The target was a Nudix hydrolase domain-containing protein. Its site was built largely from loops and strands, with hydrophobic side chains lying alongside several lysines.

Target sequence: MTATDHRRSRVSAGLLMFRRKNDALEVLLVHPGGPFFQRKDDGAWTIPKGEASPGEDLFARARTEFEEELGISPPACAKPPSRKSYGEPGATAGRSGDWIALGSIKQKGGKTVYAWAFEGDLPGSFELKSNTFEIEWPPRSGKLKEFPEIDRAEFFPEEIARRKINPAQAPFLDRLRAALQ

Starting design, a helical minibinder of 65 residues: MSEEDLSPEDKETLEEVLEYLNSLRERMKNSGVKVSPGLYDRFDDYAERSKDRPQEVVDEMREAQ

This is the structural model for those sequences.
């Protein structure tokens, strides 16, 4: 067996929900829960996203992660995005009904993130009810602690979102604005 | 700044954290507990951040213990 790890190139898929409020574009970001990100803010927020298996339908993965993390169903897709909707933004990238393809970006370590955007809002009574996970914390302490997978979800005006979001994902904000012009 | 500038003790602490993150993935896979692809994805994000900020990770781990 070649020494190459099967996970050298990782792929994640996510959704960027946006809204217009008082004529300002706002986007929904989430903040990772648990001890690793607990004290981090600027640059630590992300679109809701998750790791995809090899060969998995990335749009379907992105929708599933969004529903699982936020408890909100994205809009139905009358025409599922084709393979042309993945990858680079361009003439074949674009809308499929309510959906905007944002293409991909590369994060450090070789992870590629694909994203789609849709317009939506949180219900007025929204309360984040994240799934939880348990880990031994601190390491080797013998103490199991429970943490939310996502501990905050918030709409930010675009300029604030640019400061909050993982910098590698900032092109998604640029592409969204361009698509809405 | 880089791992190369850390004391031997600080390097050991950083290695402990990275090994712990790697082991979480394996233990969750082997436990039979359904594990969220989002959770795996966020652990990866932290691991990559840690490589760029080794002193930050070391300081936080000392506070946790």
């Amino acid at each position: 067996m070649t020494a190459t790890d099967h996970r050298r190139s990782r792929v994640s898929a996510g959704l960027l929900m946006f809204r217009r409020k008082n004529d300002a574009l706002e986007v929904l970001l989430v903040h990772p829960g648990g001890p690793f990100f607990q004290r981090k803010d600027d640059g630590a927020w992300t679109i809701p996203k998750g790791e995809a298996s090899p060969g998995e339908d990335l749009f379907a993965r992105a929708r599933t992660e969004f529903e699982e993390e936020l408890g909100i169903s994205p809009p139905a897709c009358a025409k599922p995005p084709s393979r042309k909707s993945y990858g680079e933004p361009g003439a074949t990238a674009g809308r499929s009904g309510d959906w905007i393809a944002l293409g991909s970006i590369k994060q450090k370590g070789g992870k590629t993130v694909y994203a789609w955007a849709f317009e939506g809002d949180l219900p007025g009574s929204f309360e984040l009810k994240s799934n939880t996970f348990e880990i031994e914390w601190p390491p080797r302490s013998g103490k199991l602690k429970e943490f939310p997978e996502i501990d905050r979800a918030e709409f930010f005006p675009e300029e604030i979102a640019r400061r909050k979001i993982n910098p590698a994902q900032a092109p998604f904000l640029d592409r969204l604005r361009a698509a809405l012009q | 700044m880089s791992e190369e500038d850390l004391s031997p003790e600080d390097k050991e602490t950083l290695e402990e954290v990275l090994e712990y993150l790697n082991s979480l993935r394996e233990r969750m896979k082997n436990s039979g507990v359904k594990v969220s692809p989002g959770l795996y994805d966020r652990f990866d994000d932290y691991a990559e951040r840690s490589k760029d900020r080794p002193q930050e990770v070391v300081d936080e781990m000392r506070e946790a213990q």

At the outset, the binder's first helix lay against target Phe36, Trp137 and Pro139, while its second formed salt bridges with target Lys49 and Lys111. All structures and outcomes came from computation rather than experiment.

Of the starting design and the D41E+R42Y+R49N candidate, the better predicted binder was the candidate, which became the incumbent. Binder Tyr42 exchanged the arginine's salt bridges to target Glu69 and Glu149 for packing against Phe36, Phe37 and Phe133 and a hydrogen bond to the Gly33 backbone. Binder Asn49 bonded to the target's Gly43 backbone and removed a positive charge near Lys40, while binder Glu41 kept both lysine bridges. Aromatic packing and reduced repulsion plausibly helped, but the pose shifted and no replacement could be credited alone.

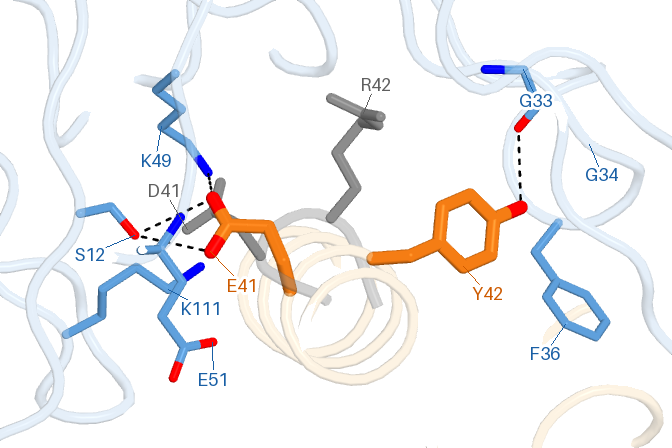
R42Y and D41E, with old side chains in gray and new in orange, near target Ser12, Gly33, Phe36, Lys49 and Lys111 in blue. Dashes in these pictures mark polar contacts in a single prediction; the discussion ignores those that don't recur across predictions.

Modeled next was E16L+R25L+E48Q, which appeared to impair binding severely. In a shifted pose, binder Leu16 lost the glutamate's contact with target Trp137. Binder position 25 still had no stable partner, and Gln48 stayed against target Gln107 and Lys108. Lost first-helix contacts with target Phe36, Pro139 and Arg140 may explain the decline.

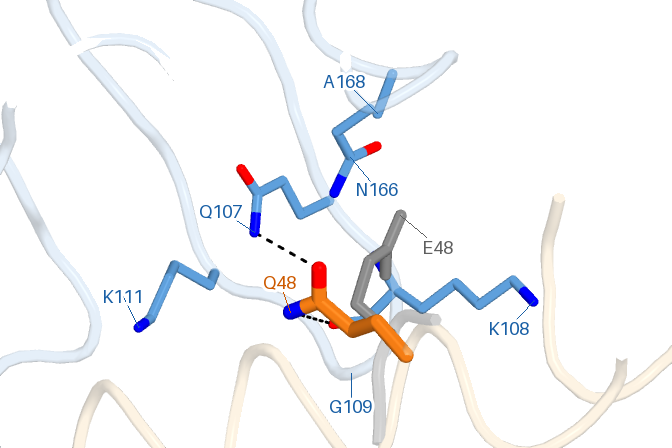
E48Q beside target Gln107, Lys108 and Asn166.

In predicted binding, E16L+R27K+N49T was greatly impaired. Binder position 16 moved from target Trp137 to Pro139, binder Lys27 lost the arginine's salt bridge to target Glu136, and binder Thr49 lost the bond to target Gly43. Lysine and threonine preserved charge and polarity, but apparently not the necessary geometry.

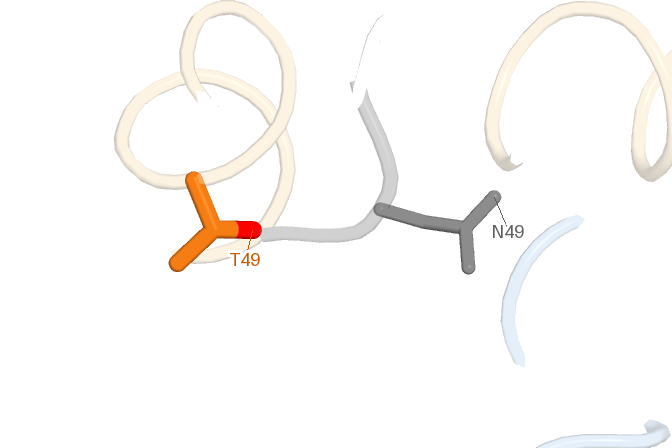
N49T, with the old binder laid onto the new pose and no target residue close enough to draw.

Between the incumbent and V17I+D45Y+S50I, the prediction favored the incumbent by far. Binder Val17 had rested on target Phe36, Asp45 had paired with target Lys49 and Lys111, and Ser50 had grazed target Lys108. The candidate had no reliable pose, so the cost of replacing the acid with a bulky ring could only be suspected.

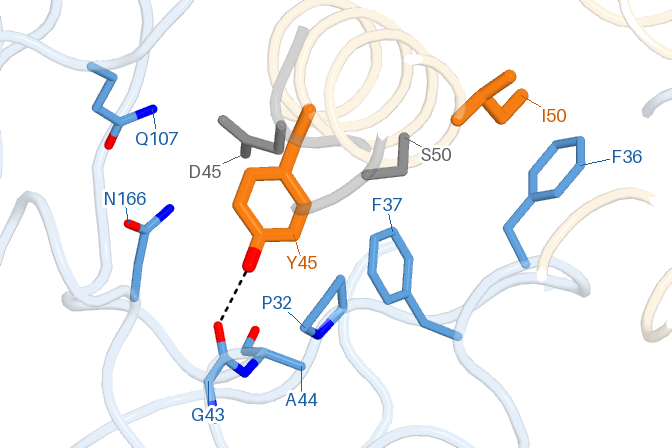
D45Y and S50I with target Pro32, Phe36, Phe37 and Gln107.

The single replacement E9R, when modeled, appeared to weaken binding sharply. Binder Glu9 had lain against target Arg39 and hydrogen-bonded to it through its own backbone. Repulsion between arginines was a reasonable explanation, although the new pose was too uncertain to confirm it.

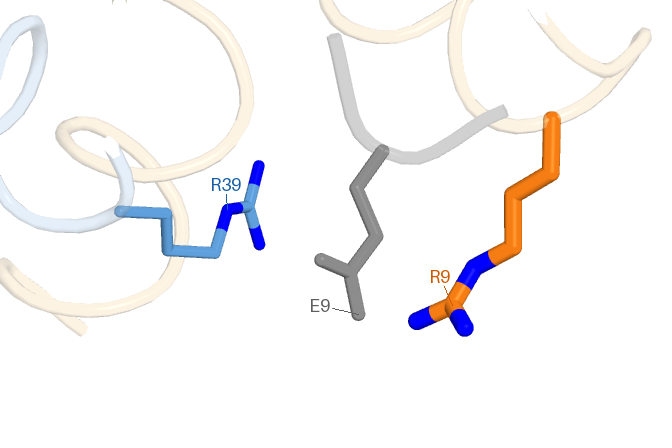
E9R near target Arg39, with the candidate laid onto the earlier pose.

Computed binding for R27E+E41D+D44E was impaired. Binder Glu27 gave up the bridge to target Glu136, Asp41 kept its lysine partners but lost the bond to the target's Glu51 backbone, and binder position 44 switched its bridge from target Arg10 to Lys111. The pose also shifted, obscuring the contribution of each.

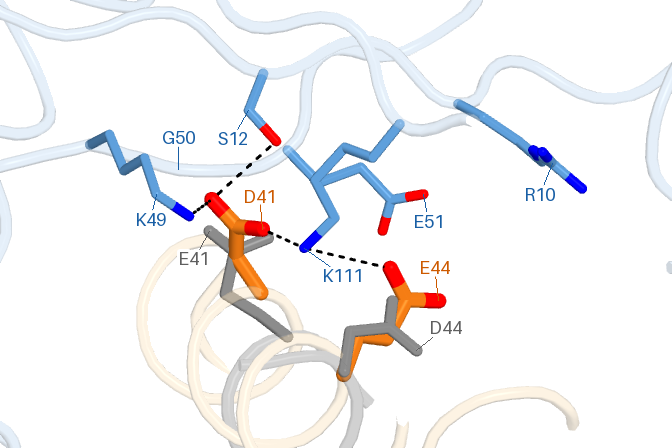
E41D and D44E among target Arg10, Lys49, Glu51 and Lys111.

Of the incumbent and E16L+N49L+E63A, the incumbent was expected to bind better. As the pose moved, binder Leu16 left target Trp137, and binder Leu49 leaned on target Lys40 instead of bonding to Gly43. Binder position 63 remained without a stable partner, so the other replacements seemed the likelier causes.

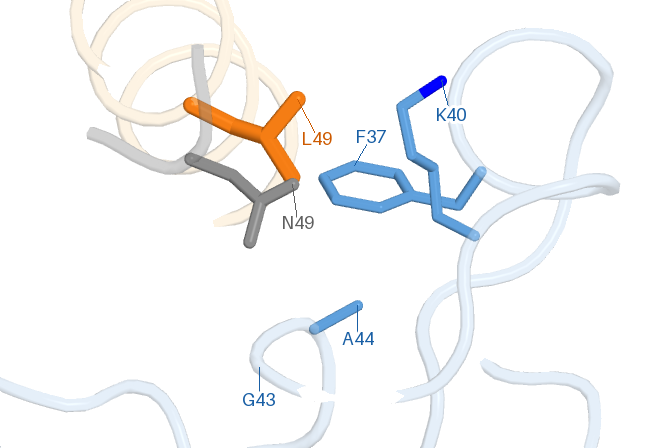
N49L near target Phe37, Lys40, Gly43 and Ala44.

The next candidate modeled, D10E+E16L+E48Q, appeared to enhance binding and became the incumbent. Binder Leu16 covered target Pro139 as well as Trp137, a surface suited to a nonpolar side chain. Binder Glu10 came just within reach of target Arg39 and Lys40, while binder Gln48 kept the bond to the target's Lys108 backbone but lost touch with Asn166. E16L+E48Q had fared badly alongside R25L, so the accompanying replacement evidently mattered.

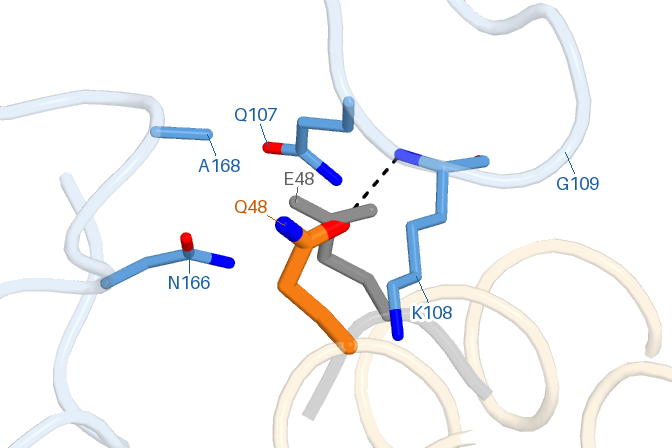
E48Q with target Gln107, Lys108, Gly109 and Asn166.

For L16V+D45M+E63D, predicted binding was much poorer, and no dependable pose emerged. Binder Leu16 had covered target Trp137 and Pro139, Asp45 had paired with target Lys49, and Glu63 had lacked a lasting contact. Removing the binder's Asp45 charge was again a possible cause, though not an isolated one.

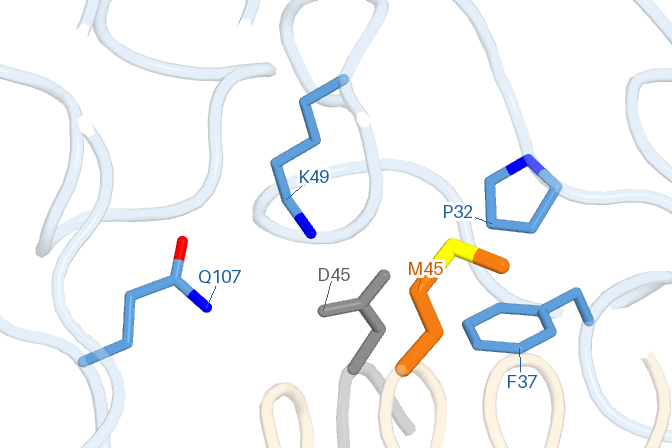
D45M with target Pro32, Phe37, Lys49 and Gln107.

Between the incumbent and K51G, the better computed binder was the candidate, which was carried forward. Binder Lys51, in a loop, had only brushed target Lys108, whereas the glycine backbone hydrogen-bonded to it. Greater flexibility and the removal of a like charge may have allowed the approach. Salt bridges also formed from binder Glu10 and Asp44 to target Lys40 and Lys111, respectively.

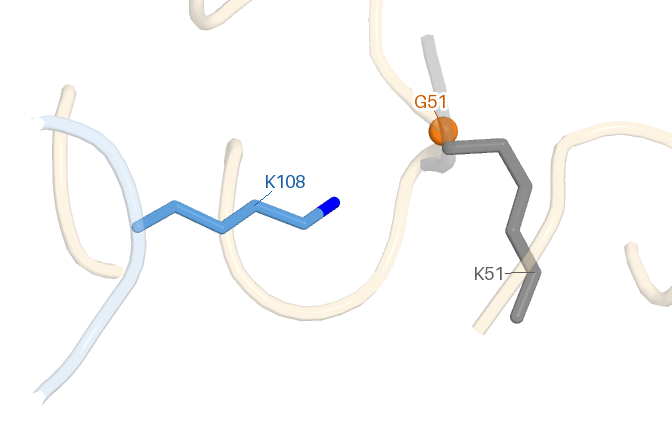
K51G beside target Lys108.

Modeling P37L+Q55L+R62Y suggested a large loss of binding. Binder position 37 stayed marginal, Leu55 lost the glutamine's packing against target Lys108 and Gly109, and Tyr62 touched target Glu51 without the former salt bridge. The pose changed too, costing first-helix contacts with target Arg39 and Lys40.

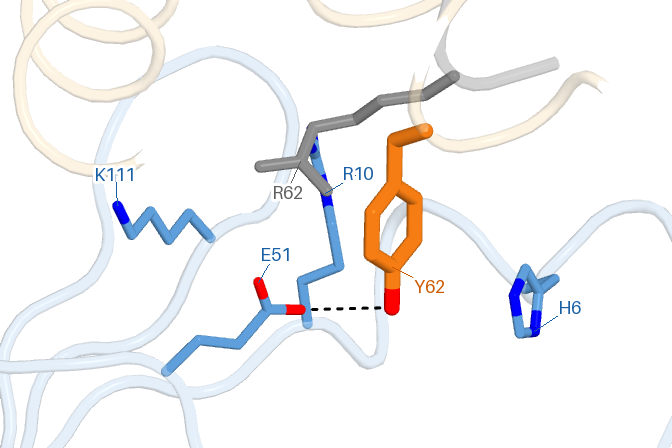
R62Y near target His6, Arg10, Glu51 and Lys111.

The expected binding of L39T+N49E+Q55H was greatly reduced. In an altered pose, binder Thr39 lost target Ile135, and binder His55 lost target Lys108 and Gly109. Binder Glu49 abandoned the asparagine's hydrogen bonds with target Lys40 and Gly43 for contacts with Lys108 and Asn166, which apparently did not compensate.

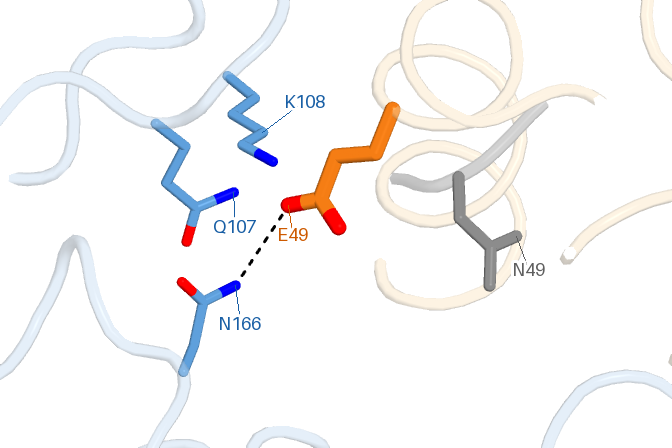
N49E near target Gln107, Lys108 and Asn166, with the old binder laid onto the new pose.

Of the incumbent and N49L alone, the incumbent was the better predicted binder. Binder Leu49 rested against target Gly43 and Ala44, but the hydrogen bonds to Lys40 and Gly43 were gone. Nonpolar contact seemed a poor substitute for an amide beside exposed backbone.

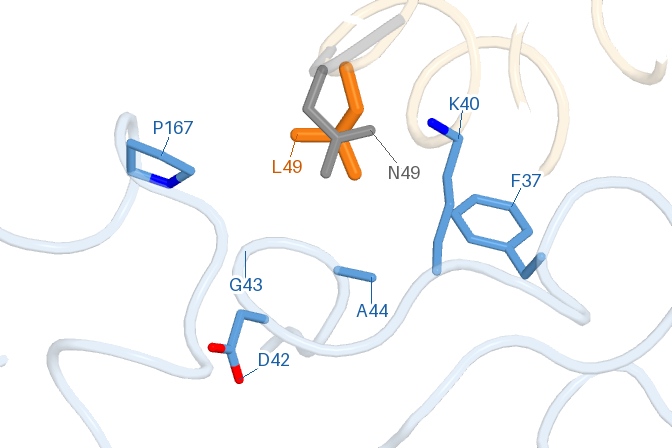
N49L with target Lys40, Asp42, Gly43 and Ala44.

When L39F was modeled, binding appeared to fall steeply. Binder Leu39 had fitted against target Phe133 and Ile135, whereas phenylalanine held no stable contact, and binder Tyr20 also lost target Trp137. Since leucine and phenylalanine are both hydrophobic, size and shape probably made the difference.

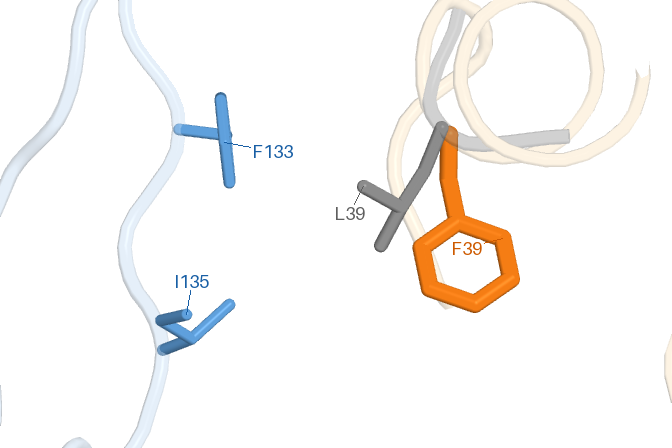
L39F beside target Phe133 and Ile135.

Binding of E19I was computed to be weaker. Binder Ile19 kept target Pro139 and added Arg140, but binder Ser23 and Glu26 lost their contacts with that arginine, and binder Leu39 lost target Ile135. These indirect losses may have outweighed the new packing.

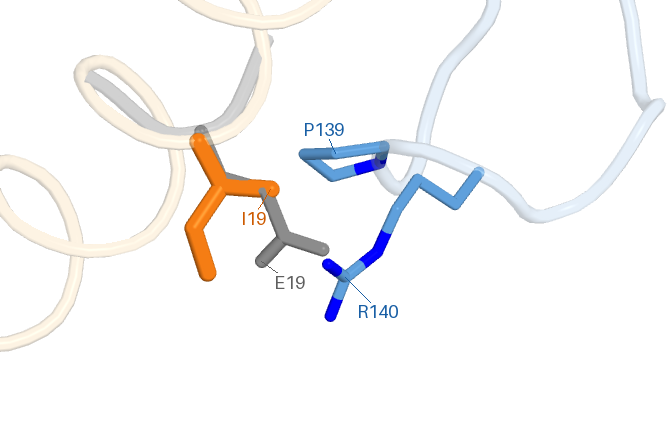
E19I beside target Pro139 and Arg140.

Between the incumbent and N49Y, the prediction strongly favored the incumbent. Binder Tyr49 lay against target Lys40 and Gly43 and bonded to the Asp42 backbone, but forfeited the asparagine's hydrogen bonds. The ring probably fitted this loop less well than the small amide.

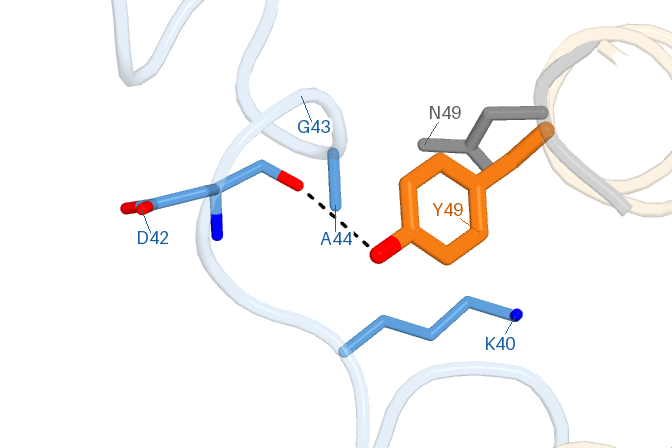
N49Y among target Lys40, Asp42, Gly43 and Ala44.

The best design overall carried D10E+E16L+D41E+R42Y+E48Q+R49N+K51G. It was predicted to bind far better than the starting design, through a confidently modeled interface.

Final sequence: MSEEDLSPEEKETLELVLEYLNSLRERMKNSGVKVSPGLYEYFDDYAQNSGDRPQEVVDEMREAQ

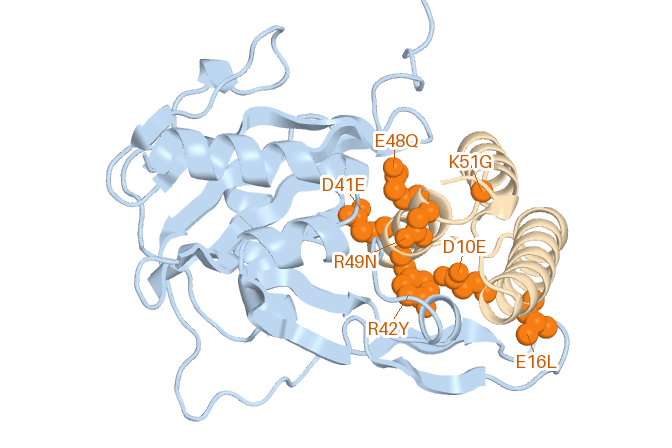
The final complex, with the target in pale blue, the binder in pale orange and the replaced side chains as orange spheres.

The predictions favored a binder with a closely fitted hydrophobic face: Tyr42 against the target's phenylalanines, Leu39 against target Phe133 and Ile135, and Tyr20 and, in a suitable context, Leu16 against target Trp137 and Pro139. Around this face they favored acids at binder positions 41, 44 and 45 for target Lys49 and Lys111, binder Glu10 for target Lys40, and binder Arg27 for target Glu136. Single replacements gave the clearest support to leucine at binder position 39, a small hydrogen-bonding amide at 49 and glycine at 51. The predictions disfavored arginine at binder position 9, isoleucine at 19, phenylalanine at 39 and leucine or tyrosine at 49 and, on the weaker evidence of combined replacements, giving up binder Arg27, Asp45 or Gln55.